The target was a putative cyclase/dehydrase of the Streptomyces type, from Bacillota, and the sequence used may represent only one domain. Its binding site lay where strands, loops and a helical segment met, and it combined hydrophobic side chains with charged ones.

Target sequence: MCREERSRKKKKEGAVLMPCVEESLWIRGTVGDVYALASRMEDYPLFMRDVRAVRIVERGDGFTLTDWETDVDGRSFRWRERDEFYPDEGRIVYRQVSGDVKRFEGEWRFQATEGGCHVTLTVDFDLGIPMLGPLLHPLLMKKVRENSRSMLLAIKEKIEG

Starting 63-residue minibinder: NIERAIKQQKRLPALIAKVKKEMKTMPEPELRKITKKDLEEIYPDVSEAVILFLLDLIFEALN

A model of the two together, with the target as the first chain:
């Protein structure tokens, strides 16, 4: 489920739709190993087909600033991202600092389960366009879900061999 | 032309519905004439990446 109840706020008519996607996947690996791989985002271009580049701009205590270039549905998107790492909580919190969309943020959660690790990726985004109609909105959500799931599947494949 | 721009932004779902409604009476080449420039006029503050992605989304939905 999306991080908070923003999309479930009591505001009815006229409320701004705040699109949010949540994808999850079970991975046969320890939380430590899965978290470590997910945290090395500069390595994503080596094993994720749609991630063209991730370059460290700055590395500090518990965070990175990175510059990304990725393909979403065949179109190149570029942004600068801040990632905050909470390994003891099994969390990575991220947000776009600047880039091609108006707002892009969310989190990774890593939870120990029987024989593996359950990974949840939440993507909260605003393209900077008004609410799309009932035909385009589901299609947009599908594209974002597919992009997010592709990243999770790549991590799963890398861990599991 | 600020009012025109605002009116166009408010009408994107209506524009899509109109295009889809007229698909049965309009030649497909005319429907494919929705351009990057058209969307940039509707959404002047939106990045090129989002404009191109939206254009692809519109054409996919029309198929």
């Amino acid at each position: 489920m999306c991080r908070e109840e923003r999309s479930r706020k009591k505001k009815k008519e006229g409320a701004v739709l705040m699109p949010c996607v949540e994808e999850s996947l079970w991975i046969r690996g320890t939380v430590g190993d899965v978290y470590a791989l997910a945290s090395r985002m500069e390595d994503y271009p080596l094993f994720m087909r749609d991630v063209r580049a991730v370059r460290i701009v700055e590395r500090g205590d518990g965070f990175t600033l990175t510059d990304w270039e990725t393909d979403v549905d065949g179109r190149s998107f570029r942004w600068r991202e801040r990632d905050e790492f909470y390994p003891d909580e099994g969390r990575i919190v991220y947000r776009q600092v600047s880039g091609d969309v108006k707002r892009f943020e969310g989190e990774w959660r890593f939870q120990a389960t029987e024989g593996g690790c359950h990974v949840t990726l939440t993507v909260d985004f605003d393209l900077g366009i008004p609410m799309l109609g009932p035909l385009l909105h589901p299609l947009l959500m599908k594209k974002v879900r597919e992009n997010s799931r592709s990243m999770l599947l790549a991590i799963k494949e890398k861990i599991e061999g | 032309n600020i009012e025109r721009a605002i009116k166009q932004q408010k009408r994107l779902p209506a524009l899509i519905a109109k295009v889809k409604k007229e698909m049965k009476t309009m030649p497909e080449p005319e429907l494919r004439k929705i351009t990057k420039k058209d969307l940039e006029e509707i959404y002047p503050d939106v990045s090129e990446a989002v404009i191109l992605f939206l254009l692809d989304l519109i054409f996919e939905a029309l198929n």

All structures and binding outcomes here were computational estimates, and none was measured. Each step mutated the running best, initially the starting design, and was compared with it.

The first step was E60W, in the binder's third helix. Glu60 had rested against target Leu139 and formed a salt bridge with Lys143, while lying near the like-charged Asp73. With this mutation, the binder was predicted to bind worse. The variant could not be placed reliably on the target. Tryptophan would remove the repulsion from Asp73, but the lost salt bridge or the added bulk probably mattered more.

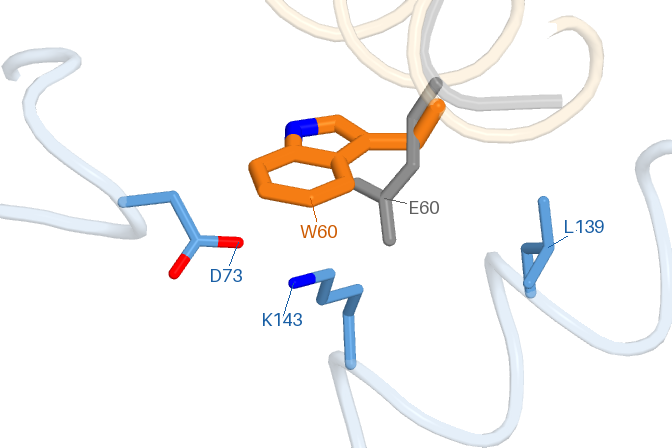
E60W beside target Asp73, Leu139 and Lys143, with the old side chain gray, the new one orange and target residues blue. Each close-up shows one of several predicted models, with close polar atoms joined by dashes; the discussion ignores those that don't recur across predictions.

F53V replaced a ring in the same helix that lay against target Asp73, Phe77, Leu127, Leu140 and Lys143. Under F53V, predicted affinity went down. No dependable binding arrangement emerged, perhaps because a short, branched valine could not span the space that phenylalanine had filled.

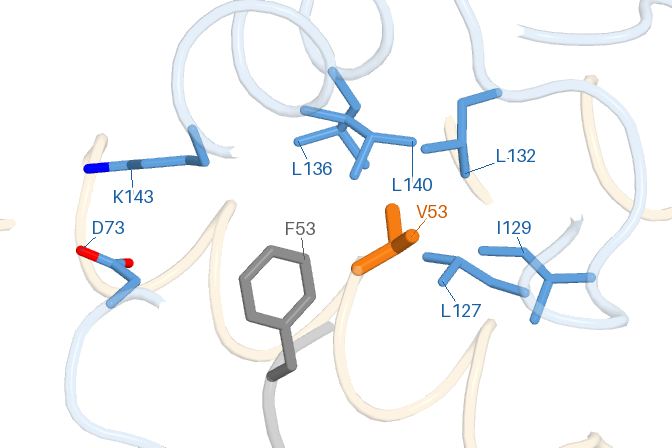
F53V laid onto the earlier design's pose, with target residues including Leu127, Leu140 and Lys143.

F53M exchanged the same ring for a longer, flexible hydrophobic chain. In silico, this lowered affinity for the target. The binder's position was again uncertain. Taken with valine, the result suggested that the pocket needed the breadth and flat shape of the ring as well as its hydrophobicity.

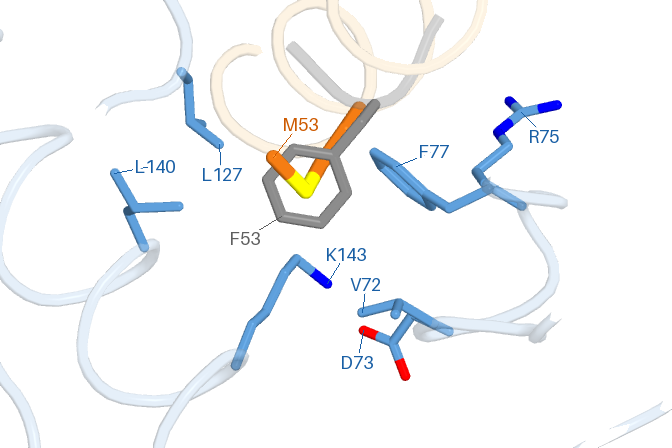
F53M among target residues including Phe77, Leu127 and Leu140.

A49R enlarged a small third-helix residue tucked against target Phe77 and Asp100. In the model, the change seemed to hurt. Arg49 formed a salt bridge with Asp100, but it left Phe77 and pressed against the positively charged Arg78, while binder Phe53 lost touch with Asp73. Repulsion and poorer packing may have outweighed the new ion pair.

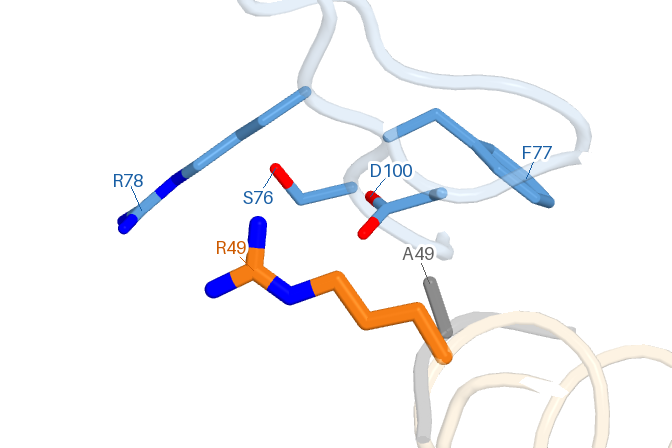
A49R near target Phe77, Arg78 and Asp100.

L57F altered a residue one helical turn beyond Phe53, nestled among target Leu136, Leu139, Leu140 and Lys143. The variant's predicted affinity sank far below the running best. No trustworthy complex was obtained. A rigid ring was probably too bulky for a recess that accommodated leucine.

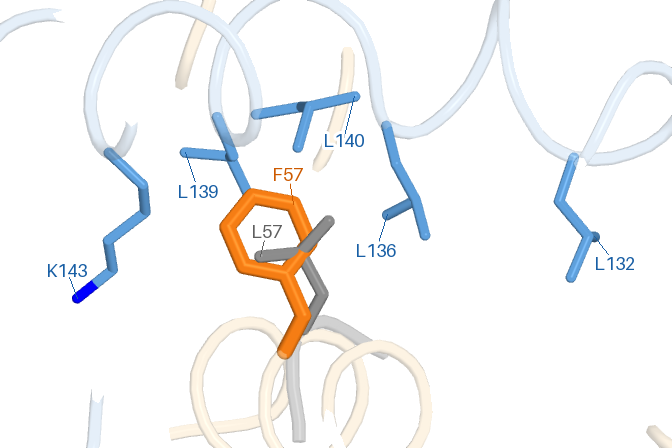
L57F with target residues including Leu136, Leu139 and Leu140.

L52M/D56G changed two third-helix residues that met target Arg75, Leu52 through packing and Asp56 through a salt bridge. The binder ended up binding much worse in the prediction. Its placement was unresolved. Glycine removed the charge and tends to destabilize helices, although its effect could not be separated from that of methionine.

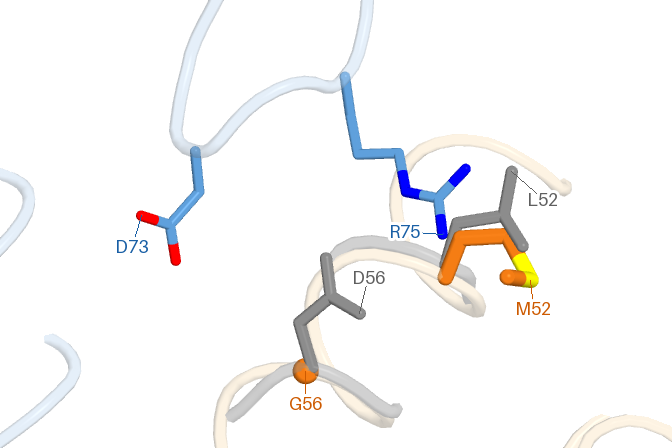
L52M/D56G beside target Asp73 and Arg75.

E60W/A61E again replaced the partner of target Lys143, together with Ala61, which lay on target Leu135. Under this pair, computed affinity fell sharply. The model offered no reliable pose. The drop exceeded that for E60W alone, suggesting that a carboxylate beside Leu135 added a penalty, at least in this combination.

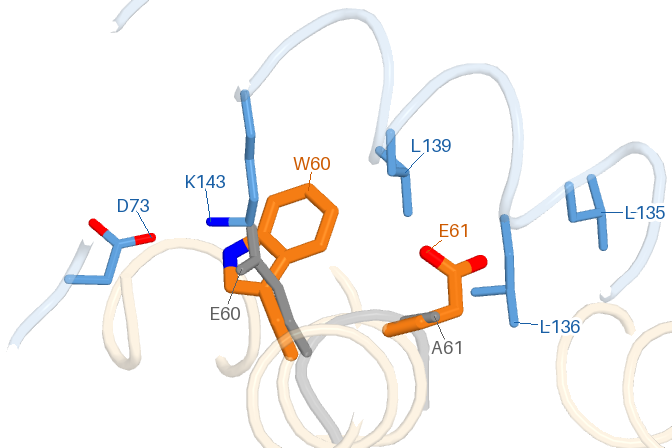
E60W/A61E with target residues including Leu135, Leu139 and Lys143.

L52V/D56L returned to the two residues facing target Arg75, shortening one and making the other hydrophobic. In silico, affinity was greatly reduced. The binding geometry remained undetermined. Leucine suits helices well, so the loss of the salt bridge offered an explanation shared with D56G, though position 52 had changed both times.

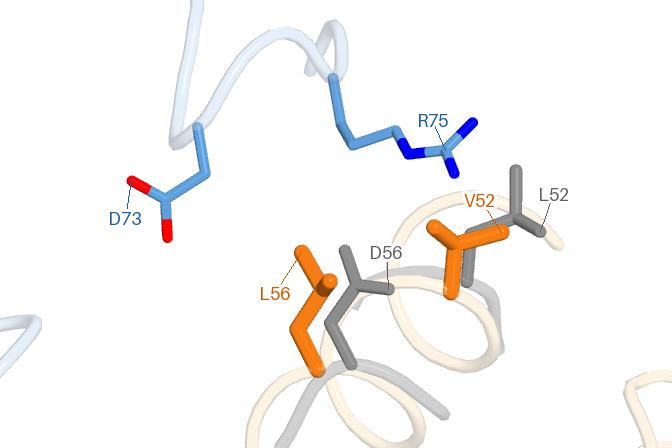
L52V/D56L near target Asp73 and Arg75.

F53Y/A61R added a hydroxyl to the ring beside target Phe77 and Leu127, and put a long cation where alanine had touched Leu135. The change seemed to hurt predicted binding badly. There was no credible complex to inspect. Both mutations brought polar groups to largely hydrophobic surfaces, and either could have been responsible.

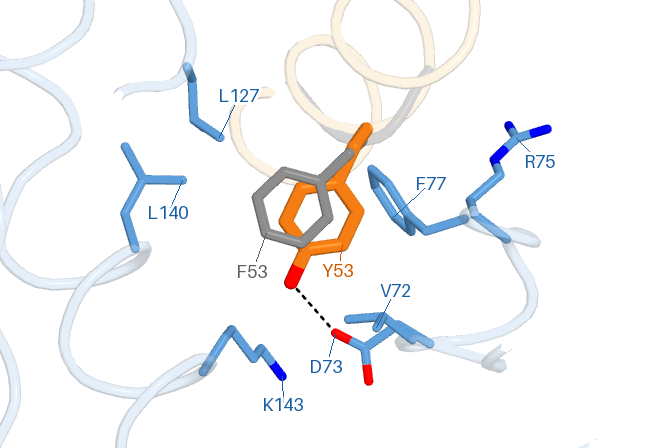
F53Y among target residues including Phe77, Leu127 and Leu140.

E22K/L54A reversed a charge in the first helix, where Glu22 had no steady target contact, and trimmed third-helix Leu54, which lay against target Ile129. The variant's predicted affinity rose far above the running best, and both mutations were carried forward. Lys22 made no lasting contact either, and Ala54 only grazed Ile129. Elsewhere, binder Leu12 reached Leu132, Phe53 traded Asp73 for Val72, Tyr43 left Pro130, and Arg32 approached the like-charged Arg75. The smaller side chain may have let the binder settle differently against the target loop, but neither mutation was tested alone.

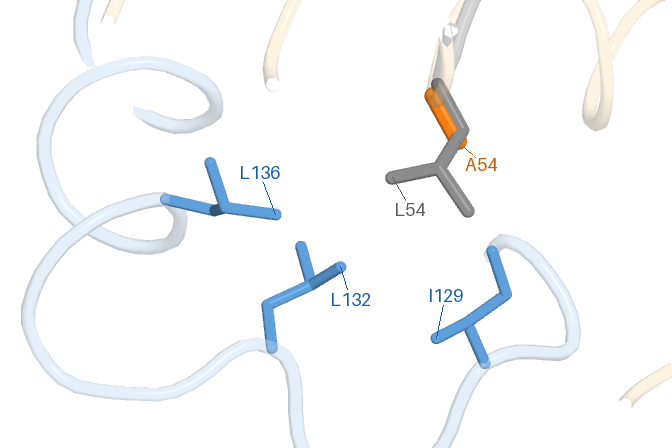
L54A with target Ile129, Leu132 and Leu136.

L52V/L62Y shortened the leucine on target Arg75 and enlarged another that just brushed Leu135. As for this pair, the binder was expected to bind much worse. Both new residues kept those contacts, but the rest of the binder shifted. Leu12 and Ile16 lost target Leu132 and Leu136, while Val19, Leu39 and Tyr43 met Met131, Leu132 and Pro130, respectively. This repacking was presumably less favorable, although the local contacts did not explain it.

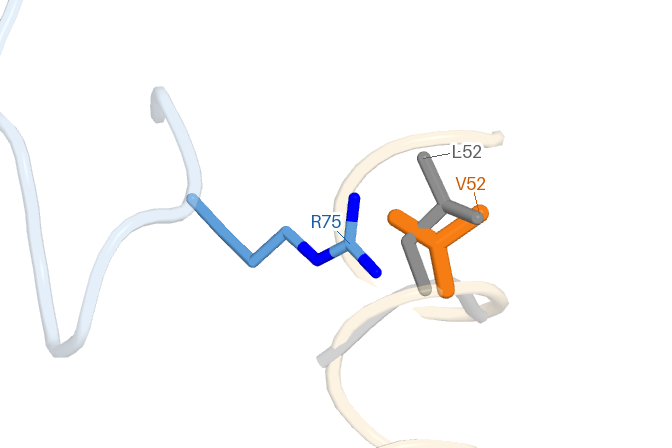
L52V beside target Arg75.

P13D replaced a proline within the first helix that had no steady contact with the target. Under P13D, predicted affinity went up, and the variant became the running best. Asp13 also stayed clear of the target, but binder Ala5 now lay against Pro130 and Ile6 against Met131. Proline interrupts helical hydrogen bonding, so its removal may have helped the start of the helix lie along the target loop.

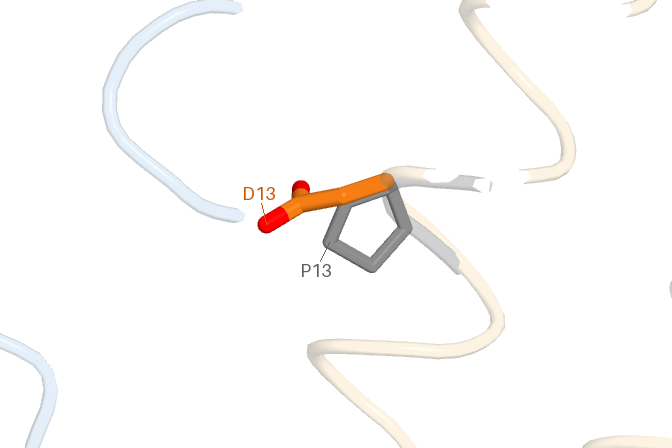
P13D, with no target residue close enough to be drawn.

L12V/V50A shrank two hydrophobic residues, Leu12 on target Leu132 and third-helix Val50 on Val101, Leu127 and Ile129. In silico, the pair lowered affinity substantially. Val12 touched Met131 and Leu132, whereas Ala50 retained only Leu127. Despite some new contacts nearby, binder Ala5, Ile6 and Ile16 lost their partners. An underfilled pocket at position 50, a displaced first helix, or both could account for the result.

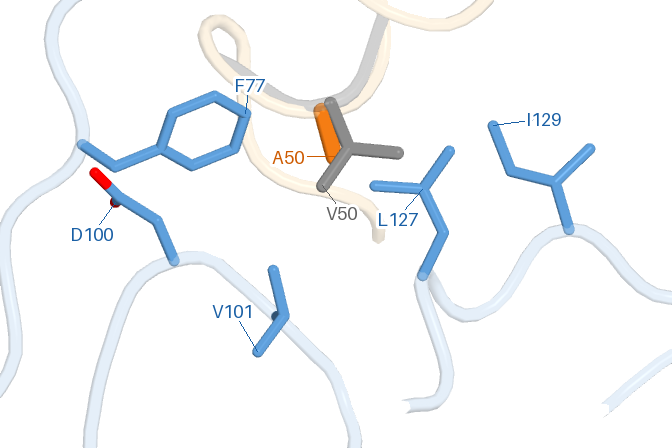
V50A with target residues including Val101, Leu127 and Ile129.

V46L lengthened a binder loop residue that rested on target Gly128. The change seemed to do little to predicted binding, and it was not kept. Leu46 reached Ile129 as well as Gly128, but the additional contact apparently brought no net benefit.

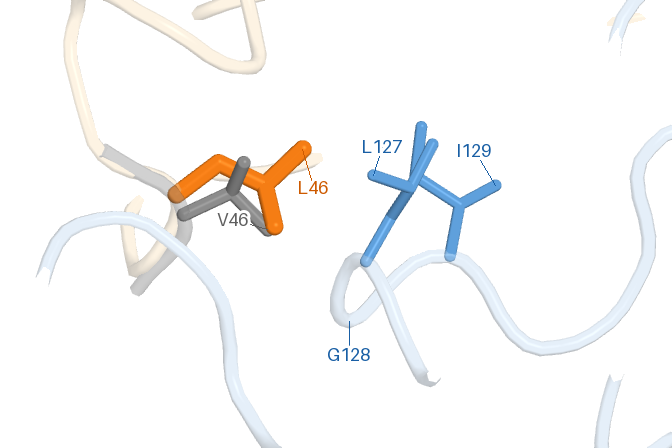
V46L beside target Leu127, Gly128 and Ile129.

I6F placed a ring where first-helix Ile6 touched target Met131. The variant's predicted affinity stayed about level with the running best, and isoleucine was retained. Phe6 met the same methionine, suggesting that this contact tolerated different hydrophobic shapes.

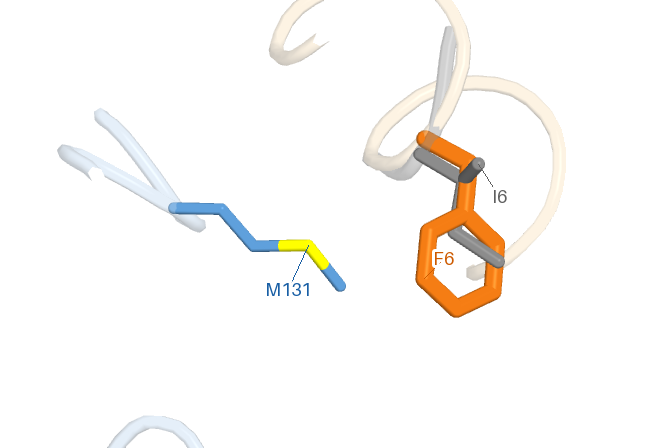
I6F against target Met131.

Y43K/A61V replaced a loop tyrosine lying on target Ile129 and enlarged the alanine on Leu135. The binder ended up with much weaker predicted binding. Lys43 lost Ile129 and only skimmed Gly128, while Val61 touched Leu135 and Leu136. Binder Gln8 and Val46 gained contacts, but Ala5, Ile6 and Gln9 came away from Pro130 and Met131. Loss of the aromatic packing or crowding by valine may have disturbed the fit along that loop.

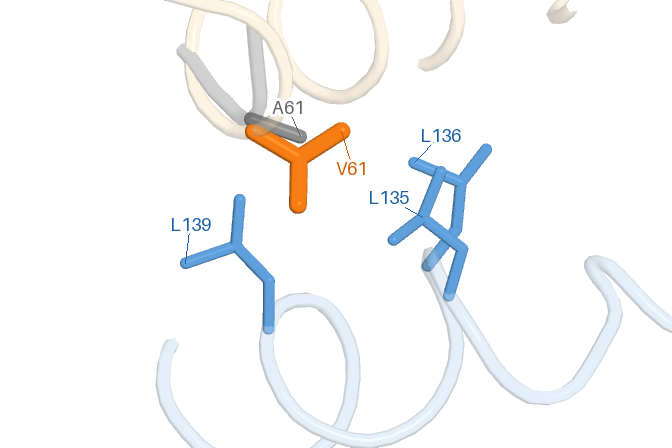
A61V with target Leu135, Leu136 and Leu139.

The best design overall was E22K/L54A/P13D. It had a confidently modelled interface and was predicted to bind far better than the starting design.

Final sequence: NIERAIKQQKRLDALIAKVKKKMKTMPEPELRKITKKDLEEIYPDVSEAVILFALDLIFEALN

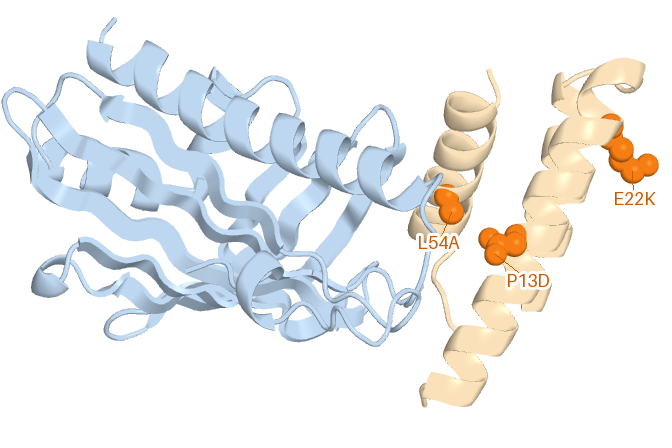
The final complex, with the target pale blue, the binder pale orange and the side chains that differ from the start shown as orange spheres.

For this target, the predictions favored a closely fitted hydrophobic face on the binder's third helix. It centered on phenylalanine at position 53, against target Phe77, Leu127 and Leu140, and leucine at 57, against Leu139 and Leu140, with a small alanine at 49. Acidic residues at 56 and 60 flanked this face and paired with target Arg75 and Lys143. Tyr43, Val50, Leu52 and Ala61 also appeared worth preserving, though they, like Asp56, were changed only in pairs.

The predictions also favored aspartate over proline at 13, and alanine at 54 together with lysine at 22. In that design, the first helix brought hydrophobic side chains to target Pro130, Met131, Leu132 and Leu136. Larger hydrophobic residues at 6 and 46 were tolerated without gain. They weighed against reshaping the side chains at 53 and 57, giving up the salt bridges, or placing a positive charge beside target Arg78.